# Fitting a nanobody to a bacterial endoribonuclease L-PSP

This site on a bacterial endoribonuclease L-PSP poses a problem of mixed chemistry. A helix displays tryptophan near glutamate, while neighboring loops mingle aliphatic side chains with aspartates and arginines. A binder has to cover the greasy surfaces without stranding the charges away from water.

Target sequence: MSRDQERVQRIHSGGPWETEVGYSRAIRVGDRVLVSGTTAARGDDEPIPADAGQQARMAIETIATALEQAGAQLADVVRVRLFVVDLPVNGEAVLAAHGDTLGAVRPVISTLGVAALVDPRLKVEIEVEAIAGSGDVYEG

Starting nanobody: EVQLVESGGGLVQAGGSLGLSCSASGLLYPSPIMGWYRQAPGKQREFVARILINGRTKYADTVKGRFTISRDNAKNTVYLQMNSLKPEDTAVYYCSSEIGPDVDYWGQGTLVTVSS

Predicted starting complex, target first:
């Protein structure tokens, strides 16, 4: 009980994947917050839009919620990885969604084309790393 | 396109048995989690049983000892053997597959009616 394990906070997604397969929505250790790869999927018959930009915005909303639960915010994001199915077709819309939401934060970013995600409807998966409080003191 | 198709529902007398099956198609890989839920009229959908790709199972307390879930990974098919059926087991039974976090599919449901 006393060591680094007492400092680990897990943010849960609440589904059977988490306990049966092994998964956390996000993990905070000290000021570092890691958010798992996140898609537009929300379970329970929620539709997944066909538009990749819309999918990216939905993923970022879920990421923002996970960051808030970990005591951080989008302004604290320092790294973004964008995994995009069919990058020549979908990349512009995904980058626009990133720009509109995280552009002012200016995180380090990778944009990668991938052959597939876990579900054929999914066109983008986004993972982020944050340092809680980093947005408050940047440039400051 | 991923689709789940249930079969095997019907009318059965209390104390009887019924087997359900659900075939998944369109998956990129065998589903890590397949399961069954049910919804009785006027009630919320409730968990019945699930089975992992490695064979590990979990059951709702209300069905333990009476229901058995199994799967055939090569066919992407999950089965629910229901024994010692009670009128309280009357519901629409839904097959489920969770292929990633928050990425789930549901069948259209199959009606099971247990007459007293």
């Amino acid at each position: 009980m006393s060591r680094d394990q007492e400092r680990v906070q897990r943010i849960h997604s609440g589904g059977p994947w988490e306990t049966e397969v092994g998964y956390s929505r996000a993990i905070r250790v000290g000021d570092r917050v890691l958010v798992s790869g996140t898609t537009a999927a929300r379970g329970d018959d929620e539709p997944i839009p066909a538009d990749a930009g819309q999918q990216a915005r939905m993923a970022i909303e879920t990421i923002a919620t996970a960051l808030e639960q970990a005591g951080a915010q989008l302004a604290d994001v320092v790294r973004v990885r964008l995994f995009v199915v069919d990058l020549p077709v979908n990349g512009e819309a995904v980058l626009a969604a990133h720009g509109d939401t995280l552009g002012a934060v200016r995180p380090v970013i990778s944009t990668l084309g991938v052959a597939a995600l876990v579900d054929p409807r999914l066109k983008v998966e986004i993972e982020v790393e944050a340092i809680a409080g980093s947005g408050d003191v940047y440039e400051g | 396109e991923v689709q789940l198709v249930e079969s095997g529902g019907g009318l059965v007398q209390a104390g009887g048995s019924l087997g359900l099956s659900c075939s998944a198609s369109g998956l990129l890989y065998p589903s890590p989690i397949m399961g069954w839920y049910r919804q009785a009229p006027g009630k919320q959908r409730e968990f019945v049983a699930r089975i992992l790709i490695n064979g590990r199972t979990k059951y709702a307390d209300t069905v333990k000892g009476r229901f058995t879930i199994s799967r055939d990974n090569a066919k992407n098919t999950v089965y629910l053997q229901m024994n010692s059926l009670k009128p309280e087991d009357t519901a629409v039974y839904y097959c489920s597959s969770e292929i990633g976090p928050d990425v789930d599919y549901w069948g259209q449901g199959t009606l099971v009616t247990v007459s007293s």

All structures and binding effects here are computed, and none has been measured. Numbering runs sequentially along each chain, with no antibody scheme. Residues are the binder's unless marked as the target's, and the template is the best design so far.

## Round 1: G100P and D102Y

In CDR3, G100 grazes target W17, while D102 forms a salt bridge with target R25 and contacts target A41, R42 and G43. What happens with G100P and D102Y?

The pair is predicted to be severely damaging and is dropped. No reliable pose emerges, so the cause is uncertain: proline may restrict the loop, and tyrosine cannot replace the charge.

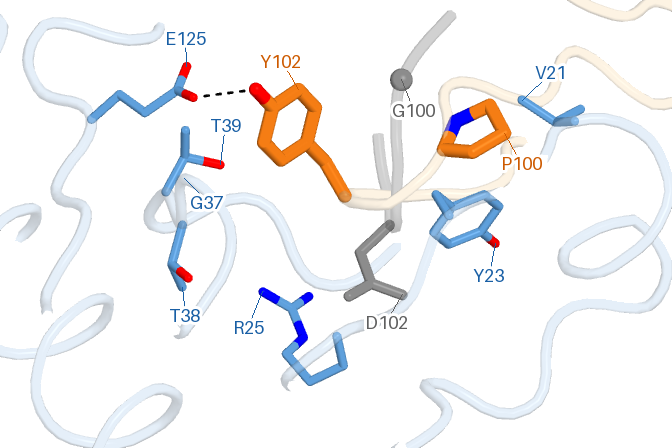
G100P and D102Y near target Y23, R25 and T39, with old side chains gray, new ones orange and target residues blue. Only one of the repeated predictions is pictured each time, with dashes for its possible hydrogen bonds; a bond that most other predictions lack is treated as absent in the text.

## Round 2: L52V and E98I

L52 in CDR2 rests against target E20, and E98 in CDR3 against target P16 and W17. How do L52V and E98I fare?

They are predicted to be beneficial and enter the template. Both positions keep their partners, while target E20 gains contact with I33 and a salt bridge with R56. Isoleucine plausibly suits the proline and tryptophan rings better than a carboxylate does, though neither substitution is tested alone.

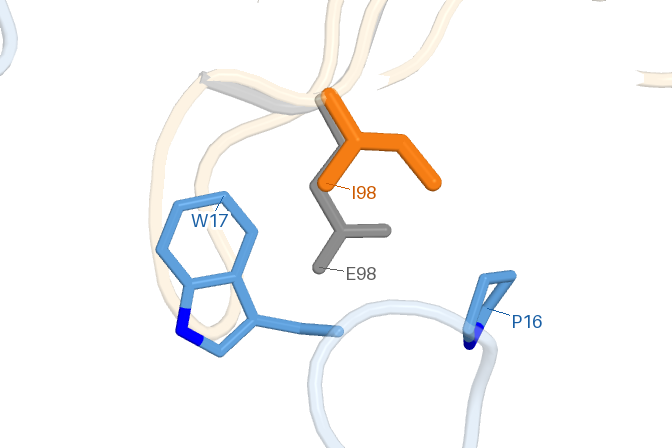
E98I beside target P16 and W17.

## Round 3: R56N and D102L

R56 in CDR2 pairs with target E20, as D102 does with target R25. What follows from R56N and D102L?

The calculation strongly disfavors them, and the template stands. The variant cannot be placed with confidence, perhaps because neutral side chains forfeit both salt bridges.

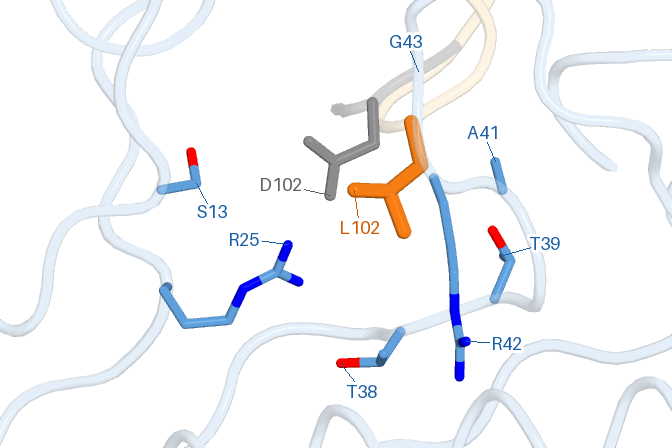
D102L, overlaid on the earlier design's pose, near target R25, A41, R42 and G43.

## Round 4: I99V and Y105N

In CDR3, I99 touches target D119, and Y105 lies against target D119 and R121, hydrogen bonding to both. What do the smaller side chains of I99V and Y105N do?

They are predicted to strengthen binding and are carried forward. N105 keeps the hydrogen bonds, and V99 now meets target V118. V103 gains target V118 and L122, and L28 reaches target D119. Less bulk may let the loops settle closer.

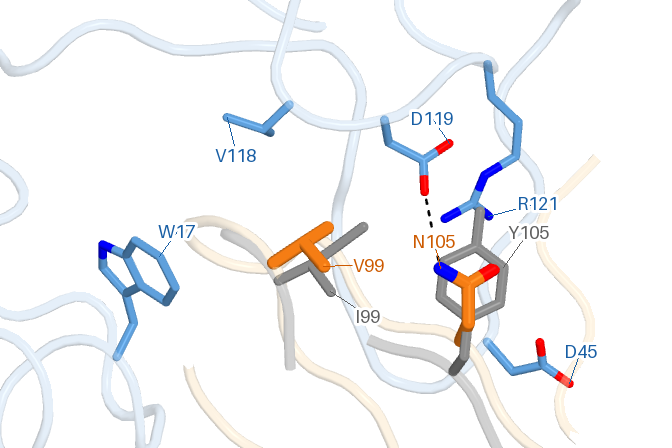
I99V and Y105N near target V118, D119 and R121.

## Round 5: L28K and V52A

L28 in CDR1 leans on target D119 and P120, and V52 on target E20. What is the effect of L28K with V52A?

This variant underperforms badly in silico and is discarded. K28 finds no lasting partner despite the nearby aspartate, and A52 hardly reaches target E20. I98 also loses target W17, and V103 loses target V118. Reduced nonpolar packing is the likely cost.

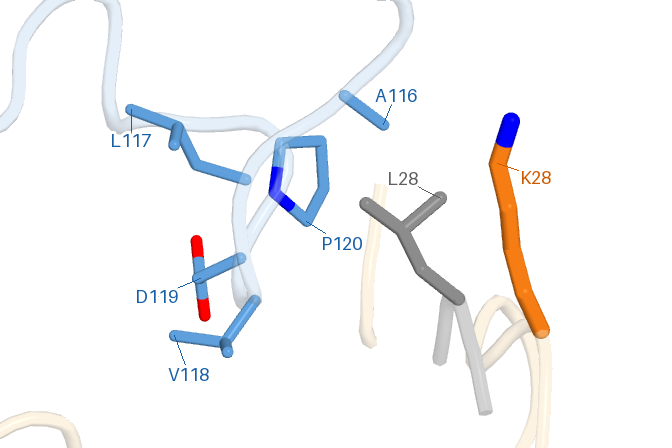
L28K beside target V118, D119 and P120.

## Round 6: P30G and N105Y

P30 in CDR1 has no consistent target contact, while N105 hydrogen bonds to target D119 and R121. How do P30G and N105Y compare with the template?

They are predicted to weaken binding and are not kept. Y105 touches both partners but hydrogen bonds only to target D119, and V2 and L28 lose their hold on that loop. Tyrosine may crowd the interface, or glycine may loosen CDR1.

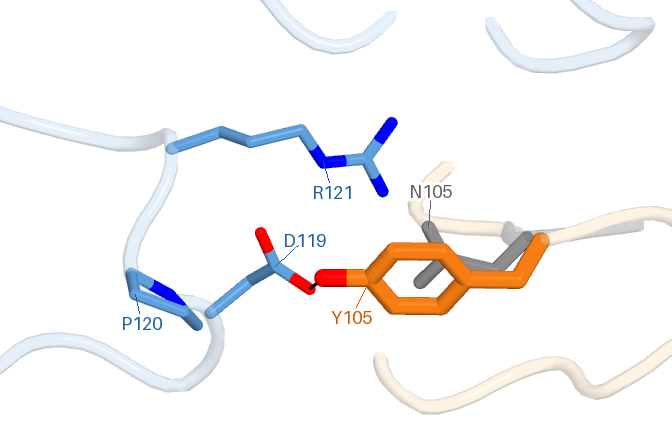
N105Y with target D119, P120 and R121.

## Round 7: R56N and G100L

R56 engages both the backbone and the charge of target E20, and G100 brushes target W17 and V118. What comes of R56N and G100L?

The combination is predicted to be highly deleterious, leaving the template unchanged. No dependable complex forms in the calculation. Leucine may not fit where glycine does, and asparagine gives up the salt bridge.

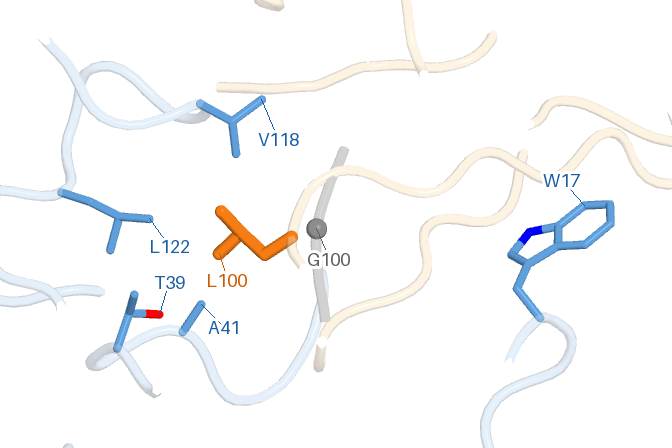
G100L among target W17, V118 and L122.

## Round 8: P32L and D104S

P32 in CDR1 sits against target W17. D104 in CDR3 touches target G43 and bonds to the backbone of target D44, close to its like charge. Where do P32L and D104S lead?

They are heavily disfavored by the calculation and set aside. L32 still meets target W17 and S104 hydrogen bonds to target D44, but V103 loses target V118 and W106 loses target D45. Replacing proline may disturb the loops enough to outweigh any relief of repulsion.

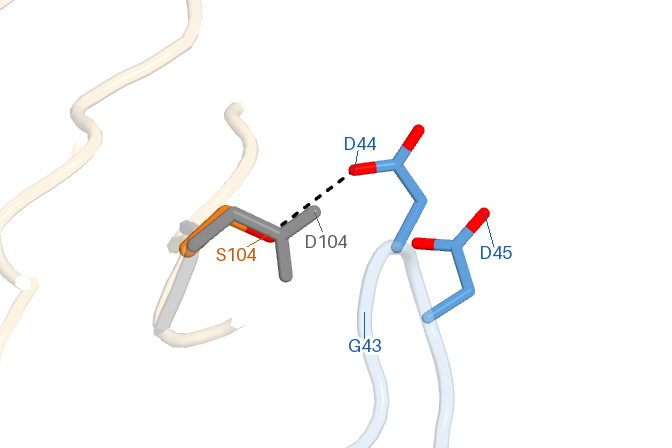
D104S beside target G43, D44 and D45.

## Round 9: P32M and P101L

P32 and CDR3's P101 both contact target W17, and P101 also meets target Y23. How does the design respond to P32M and P101L?

Binding is predicted to weaken sharply, so both prolines stay. The variant has no trustworthy pose. Proline rings may provide both loop shape and compact surfaces for the aromatics.

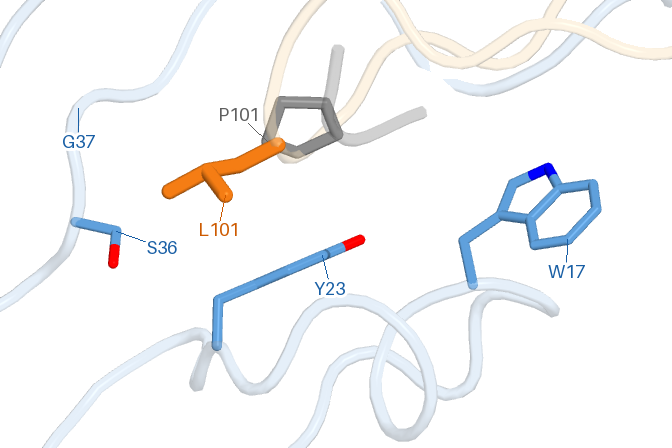
P101L near target W17 and Y23.

## Round 10: Y29L and V99I

Y29 in CDR1 and V99 share target V118. What do Y29L and V99I bring?

The pair underperforms in silico and is dropped. L29 has no stable contact, I99 shifts to target D119, L28 disengages, and I98 loses target W17. A new salt bridge from framework R45 to target D45 apparently cannot offset the poorer packing.

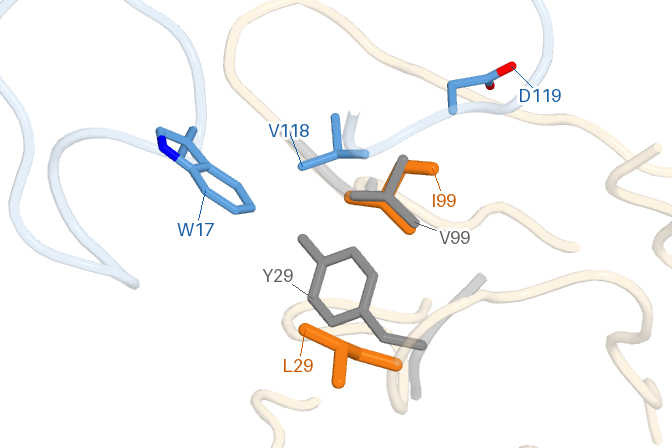
Y29L and V99I around target W17, V118 and D119.

## Round 11: V99M and G100V

V99 rests on target V118, while G100 skims target W17 and V118. What if V99M and G100V enlarge both?

The result is predicted to be very damaging, and the template holds. V100 and L28 reach target V118, and I98 gains a backbone hydrogen bond to target W17. However, M99 only grazes that tryptophan, and V2 and L28 lose target P120. The added bulk probably shifts how the binder sits.

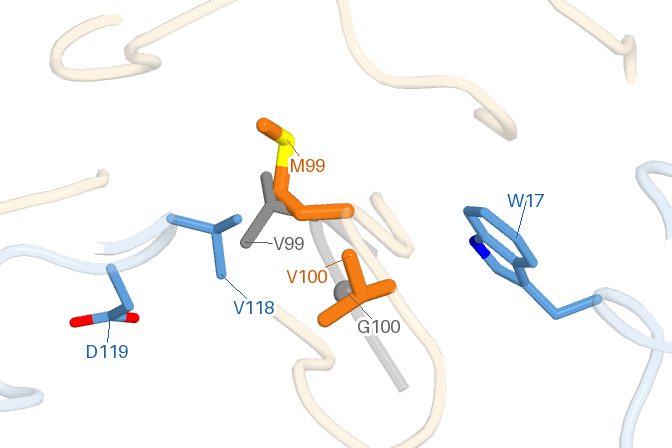
V99M and G100V near target W17, V118 and D119.

## Round 12: L28I and Y29D

L28 covers target D119 and P120, and Y29 covers target V118. How do L28I and Y29D perform?

They underperform by a wide margin in silico and are rejected. No convincing pose is found. Aspartate may be a poor neighbor for nonpolar target V118 and acidic target D119, although isoleucine could contribute too.

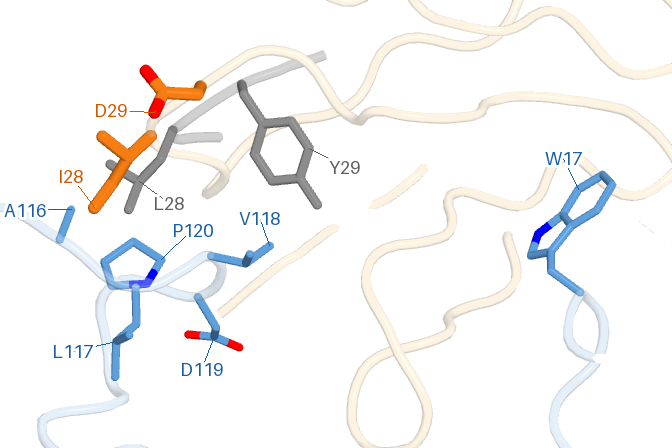
L28I and Y29D beside target V118, D119 and P120.

## Round 13: R50Y and D104Y

R50 in CDR2 touches target P16 and forms a salt bridge with target E20, while D104 lies by target G43 and D44. What results from R50Y and D104Y?

The tyrosines are predicted to be advantageous and join the template. Y50 retains both partners, now hydrogen bonding to target E20. Y104 keeps target G43 and the backbone hydrogen bond to target R121. R45 pairs with target D45, which W106 releases, and I98 loses target W17. Removing a negative charge near target D44 may help, but its share is not isolated.

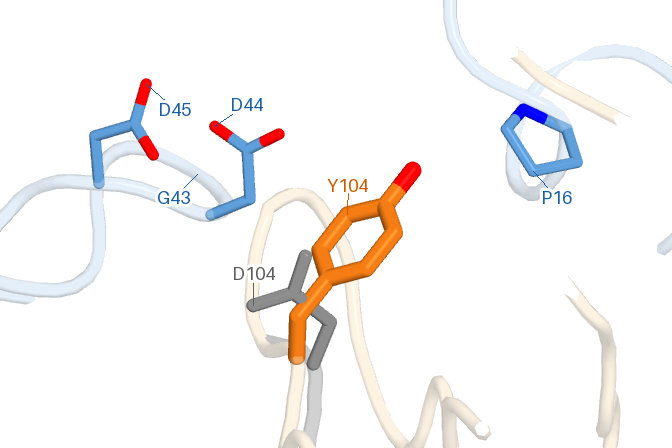
D104Y beside target G43, D44 and D45.

## Round 14: P32Y and Y104E

P32 contacts target W17, and Y104 lies against target G43. What changes with P32Y and Y104E?

The calculation disfavors the pair, and neither is kept. Y32 touches target W17 and V21, while E104 adds a hydrogen bond to the backbone of target D44. These gains do not explain the outcome; renewed repulsion or the missing proline might.

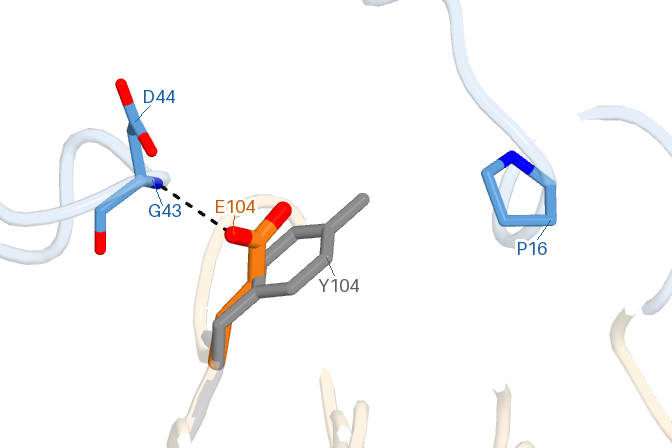
Y104E near target G43 and D44.

## Round 15: L28V and I98L

L28 meets target D119 and P120, and I98 now touches only target P16. Do the conservative substitutions L28V and I98L matter?

Together they outperform the template in silico and are adopted. V28 adds target V118 to its partners, and L98 reaches both target P16 and W17. Altered branching probably improves the nonpolar fit at one or both positions.

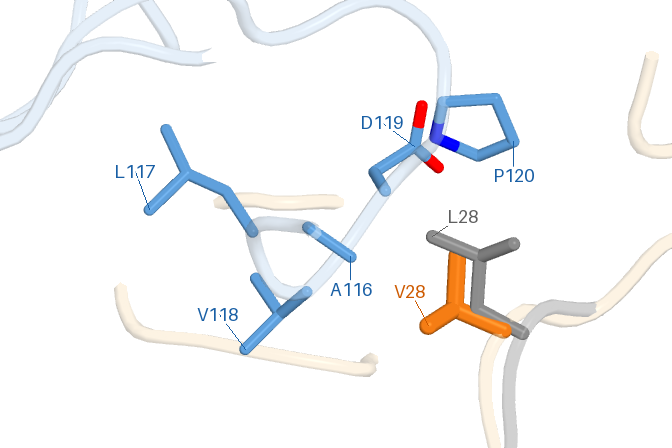
L28V with target V118, D119 and P120.

## Round 16: P101F and Y104M

P101 nestles against target W17 and Y23, and Y104 against target G43. What is expected of P101F with Y104M?

They are predicted to be strongly deleterious and are left behind. The binder's placement becomes uncertain. As in round 9, a larger residue at 101 may disrupt the loop, though each round includes another substitution.

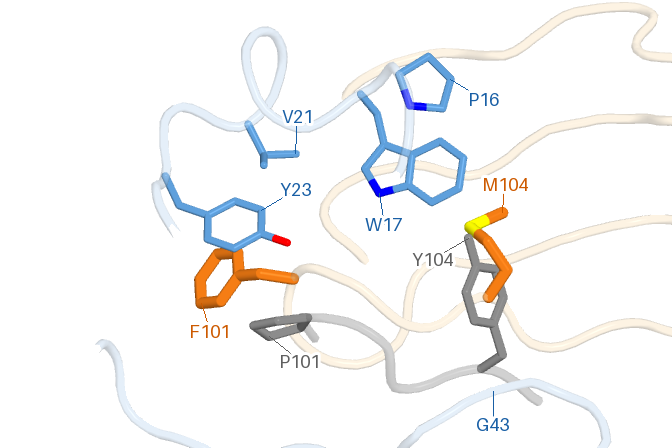
P101F and Y104M near target W17, Y23 and G43.

## Round 17: P32Y and V103H

P32 adjoins target W17, and V103 sits among target A41, V118, D119 and L122. How do P32Y and V103H turn out?

They are predicted to weaken binding greatly, so the template remains. Y32 adds target V21. H103 hydrogen bonds to target T39 but gives up target D119 and L122. I33 loses target W17, and Y104 its bond to target R121. Histidine may be too large and polar here, though P32Y may share the blame.

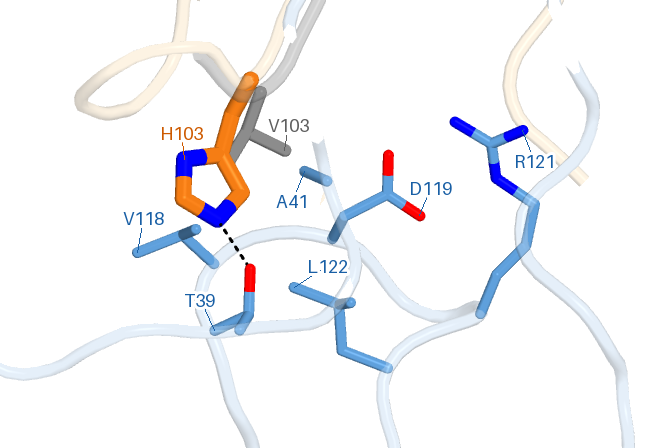
V103H among target T39, A41, V118 and L122.

## What this target wants from a binder

The best design comes from round 15 and far outperforms the start in silico, with a confidently modelled interface. It carries L28V, R50Y, L52V, E98L, I99V, D104Y and Y105N.

Final sequence: EVQLVESGGGLVQAGGSLGLSCSASGLVYPSPIMGWYRQAPGKQREFVAYIVINGRTKYADTVKGRFTISRDNAKNTVYLQMNSLKPEDTAVYYCSSLVGPDVYNWGQGTLVTVSS

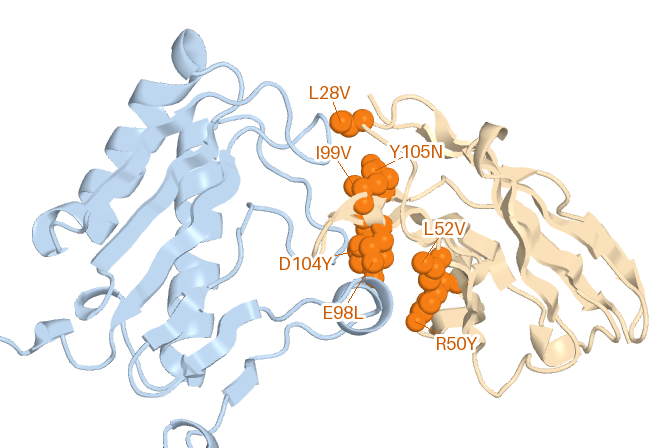
The final complex, with the target pale blue, the binder pale orange and side chains that differ from the start as orange spheres.

Because substitutions come in pairs, preferences at single positions are inferences. The predictions favor nonpolar cover for target P16, W17 and Y23, supplied by P32, I33, L98 and P101. Around target V118 they favor compact valines at 28, 99 and 103, alongside aromatic Y29.

For the target's charges, they favor complementary partners: D102 for target R25, R56 and Y50 for target E20, R45 for target D45, and a small hydrogen-bonding N105 for target D119 and R121. Near acidic target D44, tyrosine at 104 appears preferable to a carboxylate.

The predictions argue against enlarging G100, replacing P32 or P101, neutralizing R56 or D102, and placing charges at 28 or 29. An added contact is not enough on its own, since several disfavored variants gain one while unsettling the rest of the interface.